A phenylalanine sat exposed on a helix of the target, a response regulatory domain-containing protein from Oxalobacteraceae, and a nanobody was modelled around its ring. The structures and binding changes described here were all computed, and none was measured.

Target sequence: MPTILIAEDNLDAMESLTEVLRTEGYAVLAAQDGQVAIEIAKVFKPDVVLTDIDMPNLDGLSLCFQIKANADLANIPVVLLSGRLPIYQPEGVFDVIQKPMLIEEVLSSVRAAVRHSKTSRMESEICTS

Starting nanobody: QVQLQESGGGLVQAGGSLRLSCAKSGRPFSNYYMGWFRQAPGKEREFVAAIVWDDGLTNYADSVKGRFTILRDKGMNTAYLQMNSLEPEDTAVYYCAALDMSVSSYSESSFWGQGTQVTVSS

Folding the sequences together gives this model.
Amino acid sequence: MPTILIAEDNLDAMESLTEVLRTEGYAVLAAQDGQVAIEIAKVFKPDVVLTDIDMPNLDGLSLCFQIKANADLANIPVVLLSGRLPIYQPEGVFDVIQKPMLIEEVLSSVRAAVRHSKTSRMESEICTS
Amino acid sequence: QVQLQESGGGLVQAGGSLRLSCAKSGRPFSNYYMGWFRQAPGKEREFVAAIVWDDGLTNYADSVKGRFTILRDKGMNTAYLQMNSLEPEDTAVYYCAALDMSVSSYSESSFWGQGTQVTVSS
């Protein structure tokens, strides 16, 4: 069962995203800031990180950078949620979803990220075995 | 006011088994995990196993997969680490940890037990 880590400091948004993703059959881990999120990622190694840009202690861009800089986590695709326009896709980010979000935008992006994560892990396992 | 009460450590011969316990008391958490980390002399603290309290999602360090099992008893607010097929390399101080995933401050999110010694003789 694919595991999605949500990093979001707005509790209503977090609850809505969690419910949507769990209804699709994903396991969901949730954090309210980037420092908690990175610690969860180190312990549970989720298949996808879905993060808001603006968070306390460690923002979503810094979270993405730390994930990509960590060899054990670097293959995990990071999807950003942005409330700012215009948005470019930063290096290392799998996808950017513009707020206000549609449920279908979230689900489409997460499905693509999960497929990418499975492909990357399968290639890695072949190389090391 | 969060307390983690650890128990179950000790001395055991290689191939043996031990079961660690960690009871959480104090402030209730709505979304959290519990787990164990360990620290051998002269080494950094390393992850061993964790369990998400509500849904039971687990993860293990590669070095312990297949030998250790993390379990929870929600009624007792207690996590257990069943350690089988112990090896001398498992010798360490084992620390219970809890992480409150529902707080917005990292300094208020993590809590640690005092540690319990596990010694595996060859």
């Amino acid at each position: 069962m694919p595991t999605i880590l949500i990093a979001e400091d707005n509790l209503d948004a977090m609850e809505s995203l969690t419910e949507v993703l769990r209804t699709e059959g994903y396991a969901v881990l949730a954090a309210q800031d980037g420092q908690v999120a990175i610690e969860i990622a180190k312990v549970f190694k989720p298949d996808v990180v879905l993060t808001d840009i603006d968070m306390p202690n460690l923002d979503g861009l810094s979270l993405c950078f730390q994930i990509k800089a960590n060899a054990d986590l670097a293959n995990i695709p990071v999807v950003l949620l942005s409330g700012r326009l215009p948005i470019y896709q930063p290096e290392g980010v799998f996808d950017v979803i513009q707020k206000p979000m549609l449920i279908e935008e979230v689900l489409s992006s997460v499905r693509a990220a999960v497929r990418h994560s499975k492909t990357s892990r399968m290639e890695s396992e072949i190389c090391t075995s | 006011q969060v307390q983690l009460q650890e128990s179950g450590g000790g001395l055991v011969q290689a191939g043996g088994s031990l079961r660690l316990s960690c009871a959480k008391s104090g402030r209730p958490f709505s979304n959290y995990y519990m787990g164990w980390f360990r620290q051998a002399p002269g080494k950094e603290r390393e992850f061993v196993a964790a369990i998400v309290w509500d849904d039971g999602l687990t993860n293990y360090a590669d070095s312990v997969k297949g030998r250790f099992t993390i379990l929870r008893d929600k009624g007792m607010n207690t996590a257990y680490l069943q350690m089988n097929s112990l090896e001398p390399e498992d010798t360490a101080v084992y620390y219970c940890a809890a992480l409150d995933m529902s707080v917005s401050s990292y300094s208020e999110s993590s809590f640690w037990g005092q540690g319990t010694q596990v010694t595996v003789s060859s």

Residues are numbered sequentially along each chain, with no antibody numbering scheme. That phenylalanine was the target's Phe44. The binder's Tyr33, Ala50, Val52, Leu57 and Asn59 surrounded it, while the CDR3 loop lay farther along the same helix, by the target's Gln35, Val36, Glu39 and Ile40. Each step edited the best design so far, the incumbent, and was compared with it.

## Step 1: Position 51

When alanine went into the binder in place of Ile51, predicted affinity fell. This CDR2 residue had only grazed the target's Phe44, yet the variant could not be docked with confidence. So small a contact hardly explains that. The isoleucine may have braced the strand carrying its neighbours, Ala50 and Val52.

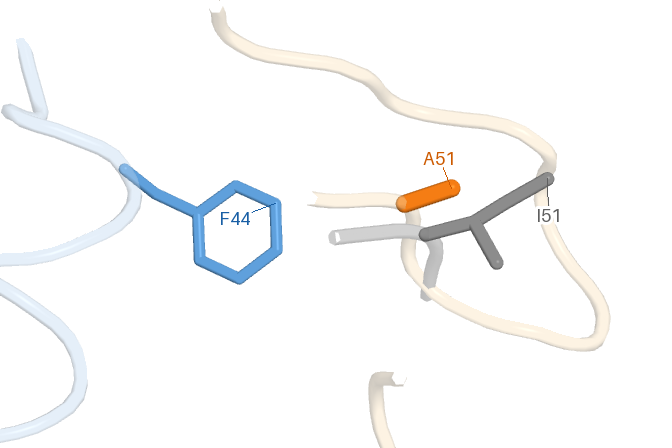
Alanine in place of Ile51 near the target's Phe44, with the old side chain gray, the new one orange and target residues blue. The close-ups each come from a single predicted structure, whose polar contacts are dashed; the text goes by what most predictions agree on, which may be fewer bonds.

## Step 2: Positions 52 and 99

Here leucine in place of Val52, with phenylalanine in place of Leu99, lowered modelled binding sharply. The binder's Val52 had rested against the target's Phe44, and Leu99, in CDR3, had brushed the target's Val36, Glu39 and Ile40. No reliable complex emerged. Both edits added bulk, so crowding was plausible, but neither could be singled out.

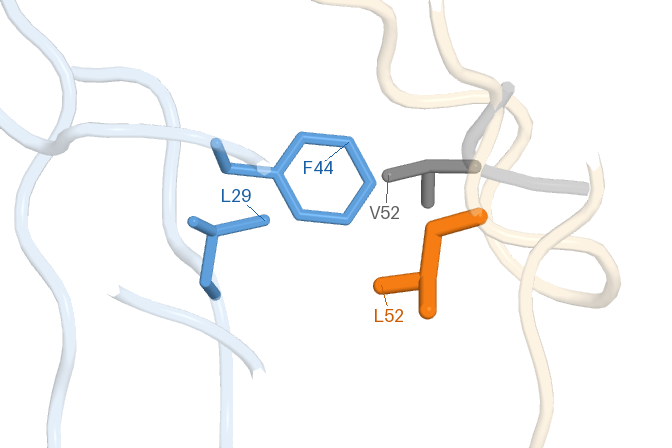
Leucine in place of Val52, beside the target's Leu29 and Phe44.

## Step 3: Positions 33 and 102

With proline in place of Tyr33 and leucine in place of Ser102, binding would probably have been badly compromised. The tyrosine, in CDR1, had covered the target's Val43 and Phe44, while the serine, in CDR3, just reached its Gln32. The variant's placement was uncertain. Proline removes the aromatic ring and constrains the backbone, which may have mattered, though the leucine could have contributed.

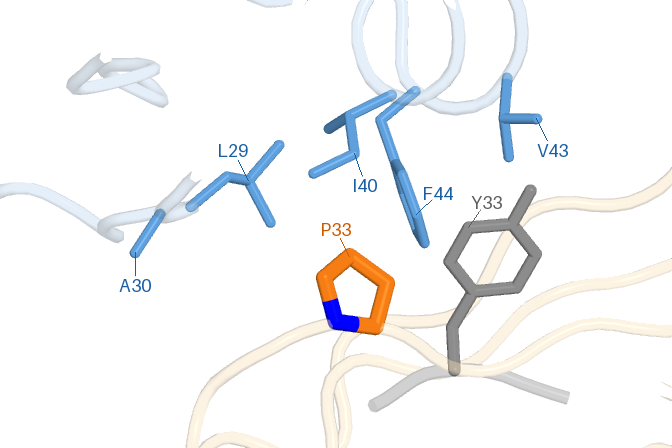
Proline in place of Tyr33, with target residues including Ile40, Val43 and Phe44.

## Step 4: Positions 33 and 104

When phenylalanine went in place of Tyr33 and threonine in place of Ser104, predicted affinity rose greatly. The new ring sat on the target's Val43 and Phe44, as the old one had. In CDR3, Ser104's backbone hydrogen bond to the target's Asn57 gave way to Thr104 leaning on the target's Gln32.

Dropping a hydroxyl may have suited the greasy patch, and threonine's methyl group may have helped seat the loop. Their shares could not be separated, and both edits entered the incumbent.

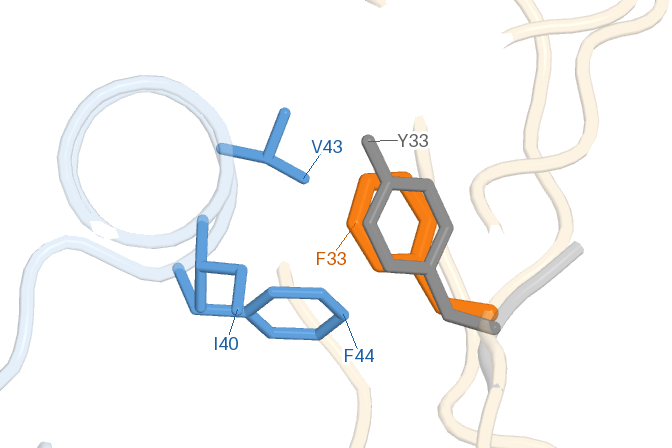
Phenylalanine in place of Tyr33, beside the target's Ile40, Val43 and Phe44.

## Step 5: Positions 31 and 50

Aspartate in place of both Asn31 and Ala50 lowered computed binding steeply. The binder's Asn31, in CDR1, had only skimmed the target's Ala30, but Ala50 had been tucked against the target's Phe44. The model found no convincing arrangement. Burying a carboxylate against a ring is costly, making position 50 the likelier, though unproven, cause.

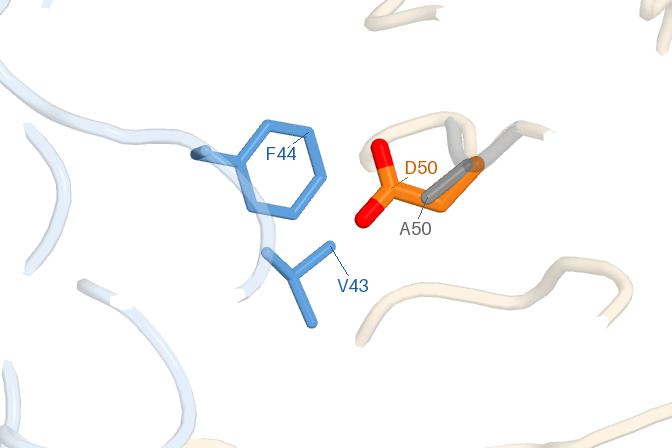
Aspartate in place of Ala50, laid onto the earlier design's pose by the target's Val43 and Phe44.

## Step 6: Positions 31 and 57

Had tyrosine gone in place of Asn31 and glutamate in place of Leu57, binding would probably have suffered heavily. The binder's Leu57 had lain across the target's Leu29 and Phe44, whereas Asn31 was marginal. The variant had no dependable docking. A charge would be expected to suit that hydrophobic surface poorly, although the bulky tyrosine could not be cleared.

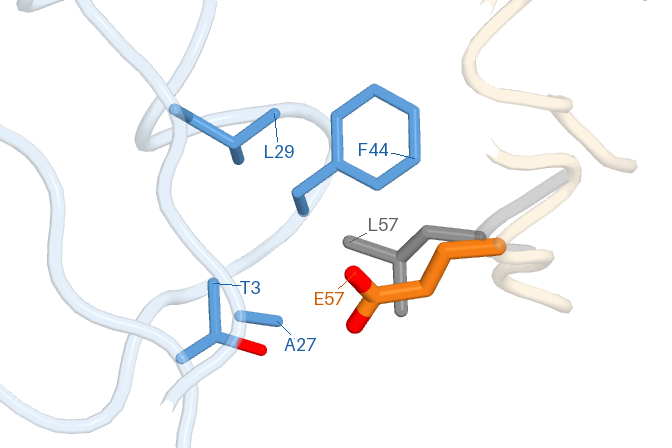
Glutamate in place of Leu57, laid onto the earlier design's pose near the target's Thr3, Ala27, Leu29 and Phe44.

## Step 7: Positions 33 and 59

When the binder took tryptophan in place of Phe33 and glutamate in place of Asn59, predicted affinity plunged. Phe33 had covered the target's Val43 and Phe44. Asn59, in CDR2, had touched Phe44 and hydrogen-bonded to Val43's backbone. No trustworthy complex remained. Tryptophan may have been too large, and glutamate cannot donate a hydrogen bond as asparagine can. Either could have been enough.

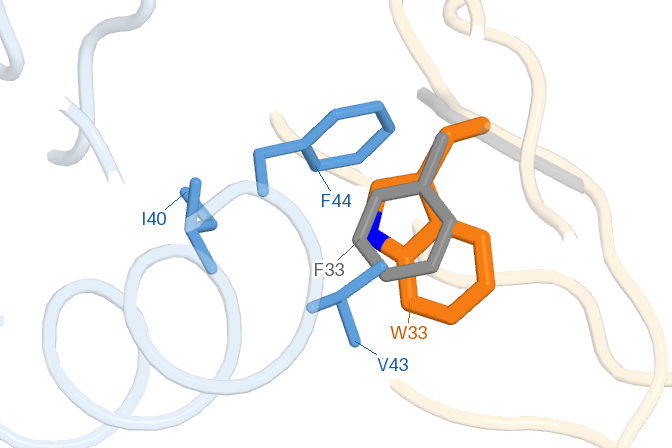
Tryptophan in place of Phe33, laid onto the earlier design's pose by the target's Ile40, Val43 and Phe44.

## Step 8: Position 55

Here threonine in place of Asp55 raised predicted binding. The aspartate, in CDR2, had made no lasting contact, and the threonine just reached the target's Arg22. That touch explains little, especially since an acid would seem the natural partner for arginine. Perhaps the loop's shape or lower charge helped. Thr55 was carried forward.

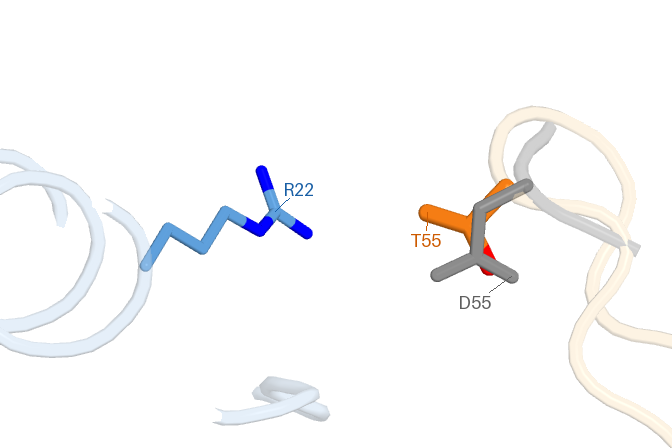
Threonine in place of Asp55, near the target's Arg22.

## Step 9: Positions 99 and 103

With valine in place of Leu99 and isoleucine in place of Val103, binding would probably have been much weaker. The binder's Leu99 had by now settled against the target's Glu39, and the shorter valine lost that contact. Ile103 kept the same faint touches on the target's Gln32, Asp33 and Val36. Farther away, the binder's Leu57 came off Phe44. The losses suggested that position 99 needed reach, though it was not tested alone.

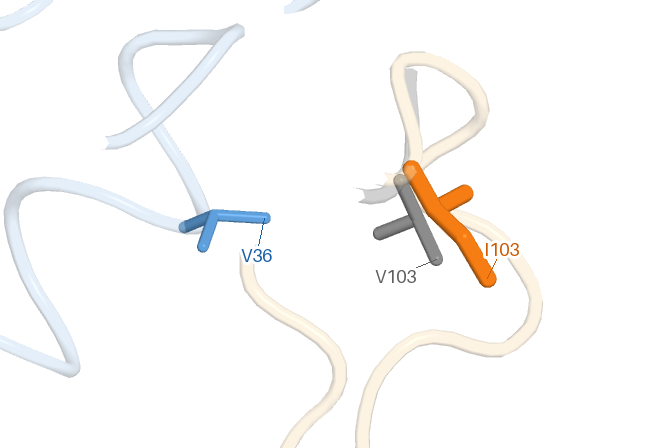
Isoleucine in place of Val103, beside the target's Val36.

## Step 10: Positions 100 and 103

When threonine went in place of Asp100 and alanine in place of Val103, modelled affinity fell a long way. Both CDR3 residues had only brushed the target, Asp100 at Val36 and Val103 at Gln32, Asp33 and Val36. Those contacts do not explain why the variant could no longer be placed reliably. One or both residues may have supported the loop's shape.

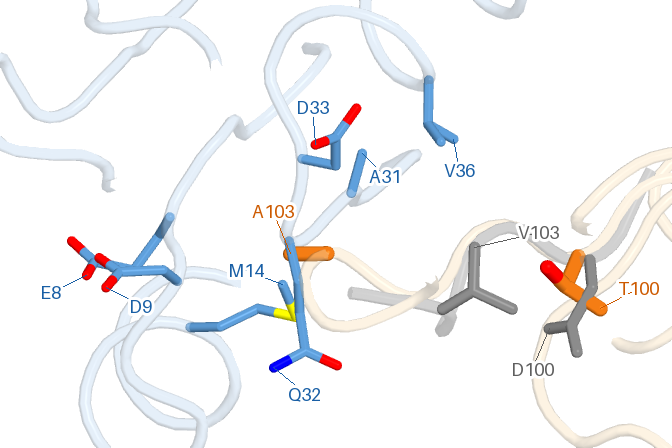
Alanine in place of Val103 and threonine in place of Asp100, laid onto the earlier design's pose near the target's Gln32, Asp33 and Val36.

## Step 11: Positions 31 and 52

Alanine in place of Asn31, with leucine in place of Val52, lowered predicted binding severely. In the incumbent, Val52 fitted against the target's Leu29 and Phe44, and Asn31 still skimmed its Ala30. The docking became uncertain, as it had with Leu52 in step 2, hinting at a space too tight for leucine. However, every variant at position 31 had also fared badly.

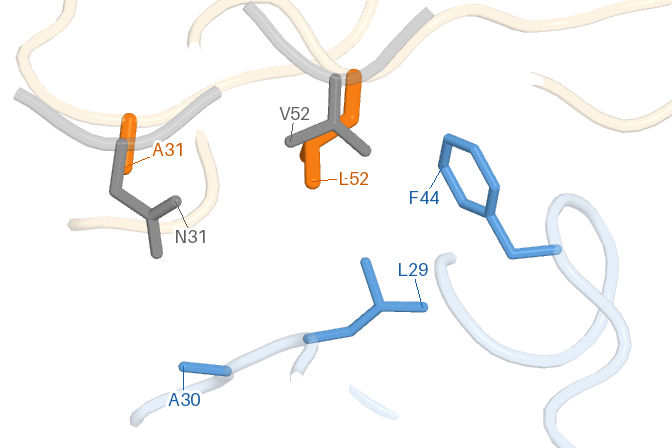
Leucine in place of Val52 and alanine in place of Asn31, with the target's Leu29, Ala30 and Phe44.

## Step 12: Positions 33 and 101

Given tyrosine in place of Phe33 and leucine in place of Met101, the binder would probably have bound far less well. Phe33 had lain on the target's Val43 and Phe44, and Met101, in CDR3, on its Ile40. No credible complex was found. The starting design had docked with Tyr33, so the restored hydroxyl seemed an incomplete explanation. Branched leucine may have fitted Ile40 less easily than flexible methionine.

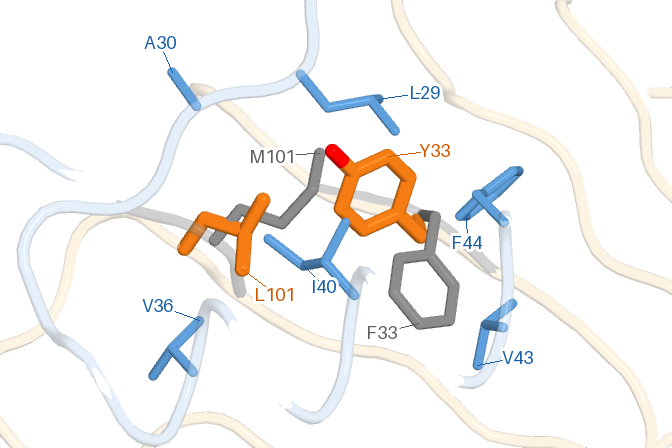
Leucine in place of Met101 and tyrosine in place of Phe33, laid onto the earlier design's pose by target residues including Ile40, Val43 and Phe44.

## Step 13: Positions 99 and 106

When phenylalanine went in place of Leu99 and asparagine in place of Tyr106, predicted affinity rose. The binder's Phe99 kept the contact with the target's Glu39 and added Val36. Tyr106 had covered the target's Gln35, Val36 and Glu39, while Asn106 merely grazed its Asn57. Hydrogen bonds also appeared, from the binder's Ser102 backbone to the target's Gln32, and from the backbone and side chain of its Ser105 to the target's Asp33.

One ring seemingly took over from another, letting CDR3 resettle. Phe99's poor showing in step 2 might therefore have reflected its partner, Leu52, or crowding by Tyr106. Both new edits joined the incumbent.

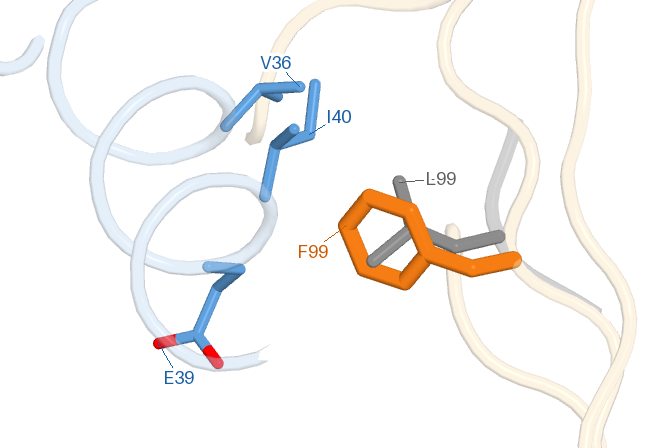
Phenylalanine in place of Leu99, beside the target's Val36, Glu39 and Ile40.

## Step 14: Positions 103 and 104

Here proline in place of Val103 and serine in place of Thr104 lowered computed binding drastically. Pro103 pressed more firmly on the target's Val36, and the binder's Asn31 gained a hydrogen bond to the target's Ala30 backbone. But Ser104 lost threonine's hold on the target's Gln32, the backbone bonds from the binder's Ser102 and Ser105 vanished, and its Val52 left the target's Leu29. A stiffened backbone, a missing methyl group or both may have shifted the loop.

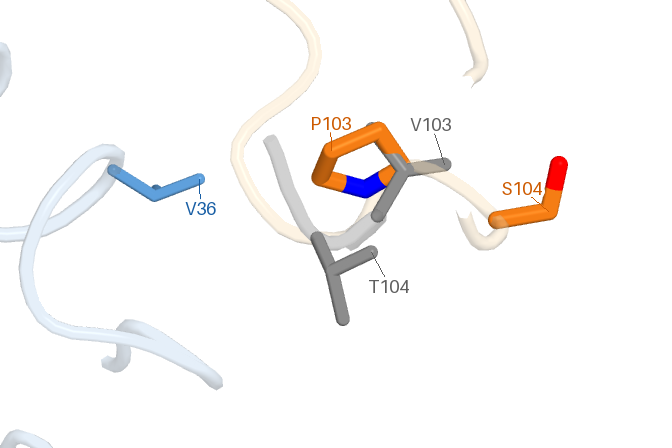
Serine in place of Thr104 and proline in place of Val103 near the target's Val36, with the old binder laid onto the new pose.

## Step 15: Positions 33 and 57

With valine in place of Phe33 and asparagine in place of Leu57, binding would probably have been deeply compromised. Phe33 had covered the target's Val43 and Phe44, and the binder's Leu57 had spanned the target's Ala27, Leu29 and Phe44. The variant found no secure position. Both edits stripped hydrophobic surface from around Phe44, a plausible shared cause.

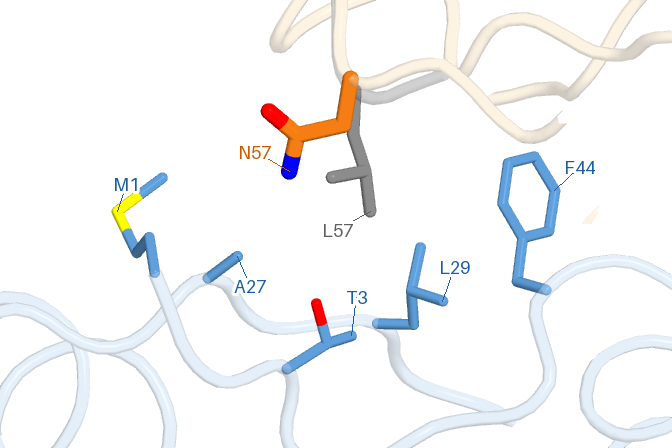
Asparagine in place of Leu57, laid onto the earlier design's pose by target residues including Ala27, Leu29 and Phe44.

## Step 16: Position 105

When asparagine went in place of Ser105, predicted affinity fell. The serine had hydrogen-bonded to the target's Asp33 and Asn57 and nestled against its Gln35. Asparagine managed only a backbone bond to Asn57, and the binder's Ser102 lost its bond to the target's Gln32. The larger amide apparently could not fit where the small hydroxyl had.

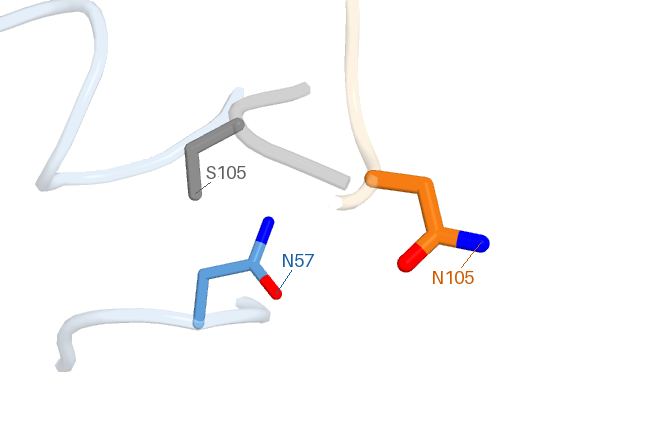
Asparagine in place of Ser105 near the target's Asn57, with the old binder laid onto the new pose.

## What this target wanted

The best design came from step 13 and carried Phe33, Thr55, Phe99, Thr104 and Asn106. Its interface was modelled with confidence, and its predicted binding was far better than the starting nanobody's.

Final nanobody: QVQLQESGGGLVQAGGSLRLSCAKSGRPFSNYFMGWFRQAPGKEREFVAAIVWDTGLTNYADSVKGRFTILRDKGMNTAYLQMNSLEPEDTAVYYCAAFDMSVTSNSESSFWGQGTQVTVSS

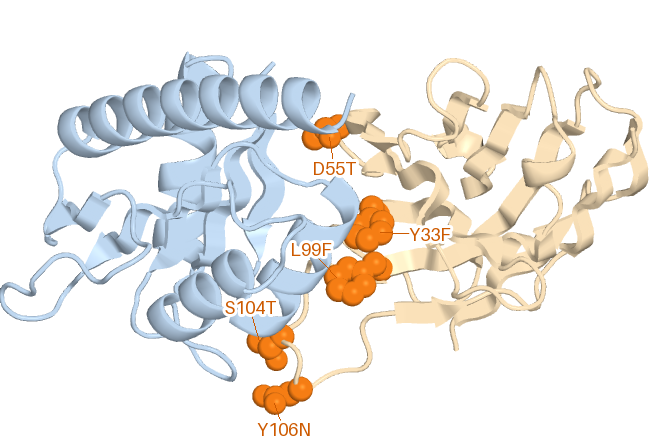
The final complex, with the target pale blue, the binder pale orange and side chains that differ from the start as orange spheres.

The predictions favored a snug, mostly hydrophobic collar around the target's Val43 and Phe44, extending to Leu29. The binder supplied phenylalanine at 33, framework Phe47, small Ala50 and Val52, and leucine at 57. Asn59 added a backbone-directed hydrogen bond, Ile51 probably lent support, and threonine outdid aspartate at 55.

In CDR3, they favored Phe99, paired with the smaller Asn106, against the target's Val36 and Glu39, and Met101 on its Ile40. The target's polar Gln32, Asp33 and Asn57 were best met by the binder's Ser102 backbone, Thr104 and a small hydroxyl at 105.

The clearest edits to avoid, each tested alone, were alanine at 51 and asparagine at 105. With less certainty, because the edits came in pairs, the predictions also disfavored charge or extra bulk around Phe44, loss of the ring at 33, and changes to the binder's lightly touching Asn31, Asp100 and Val103.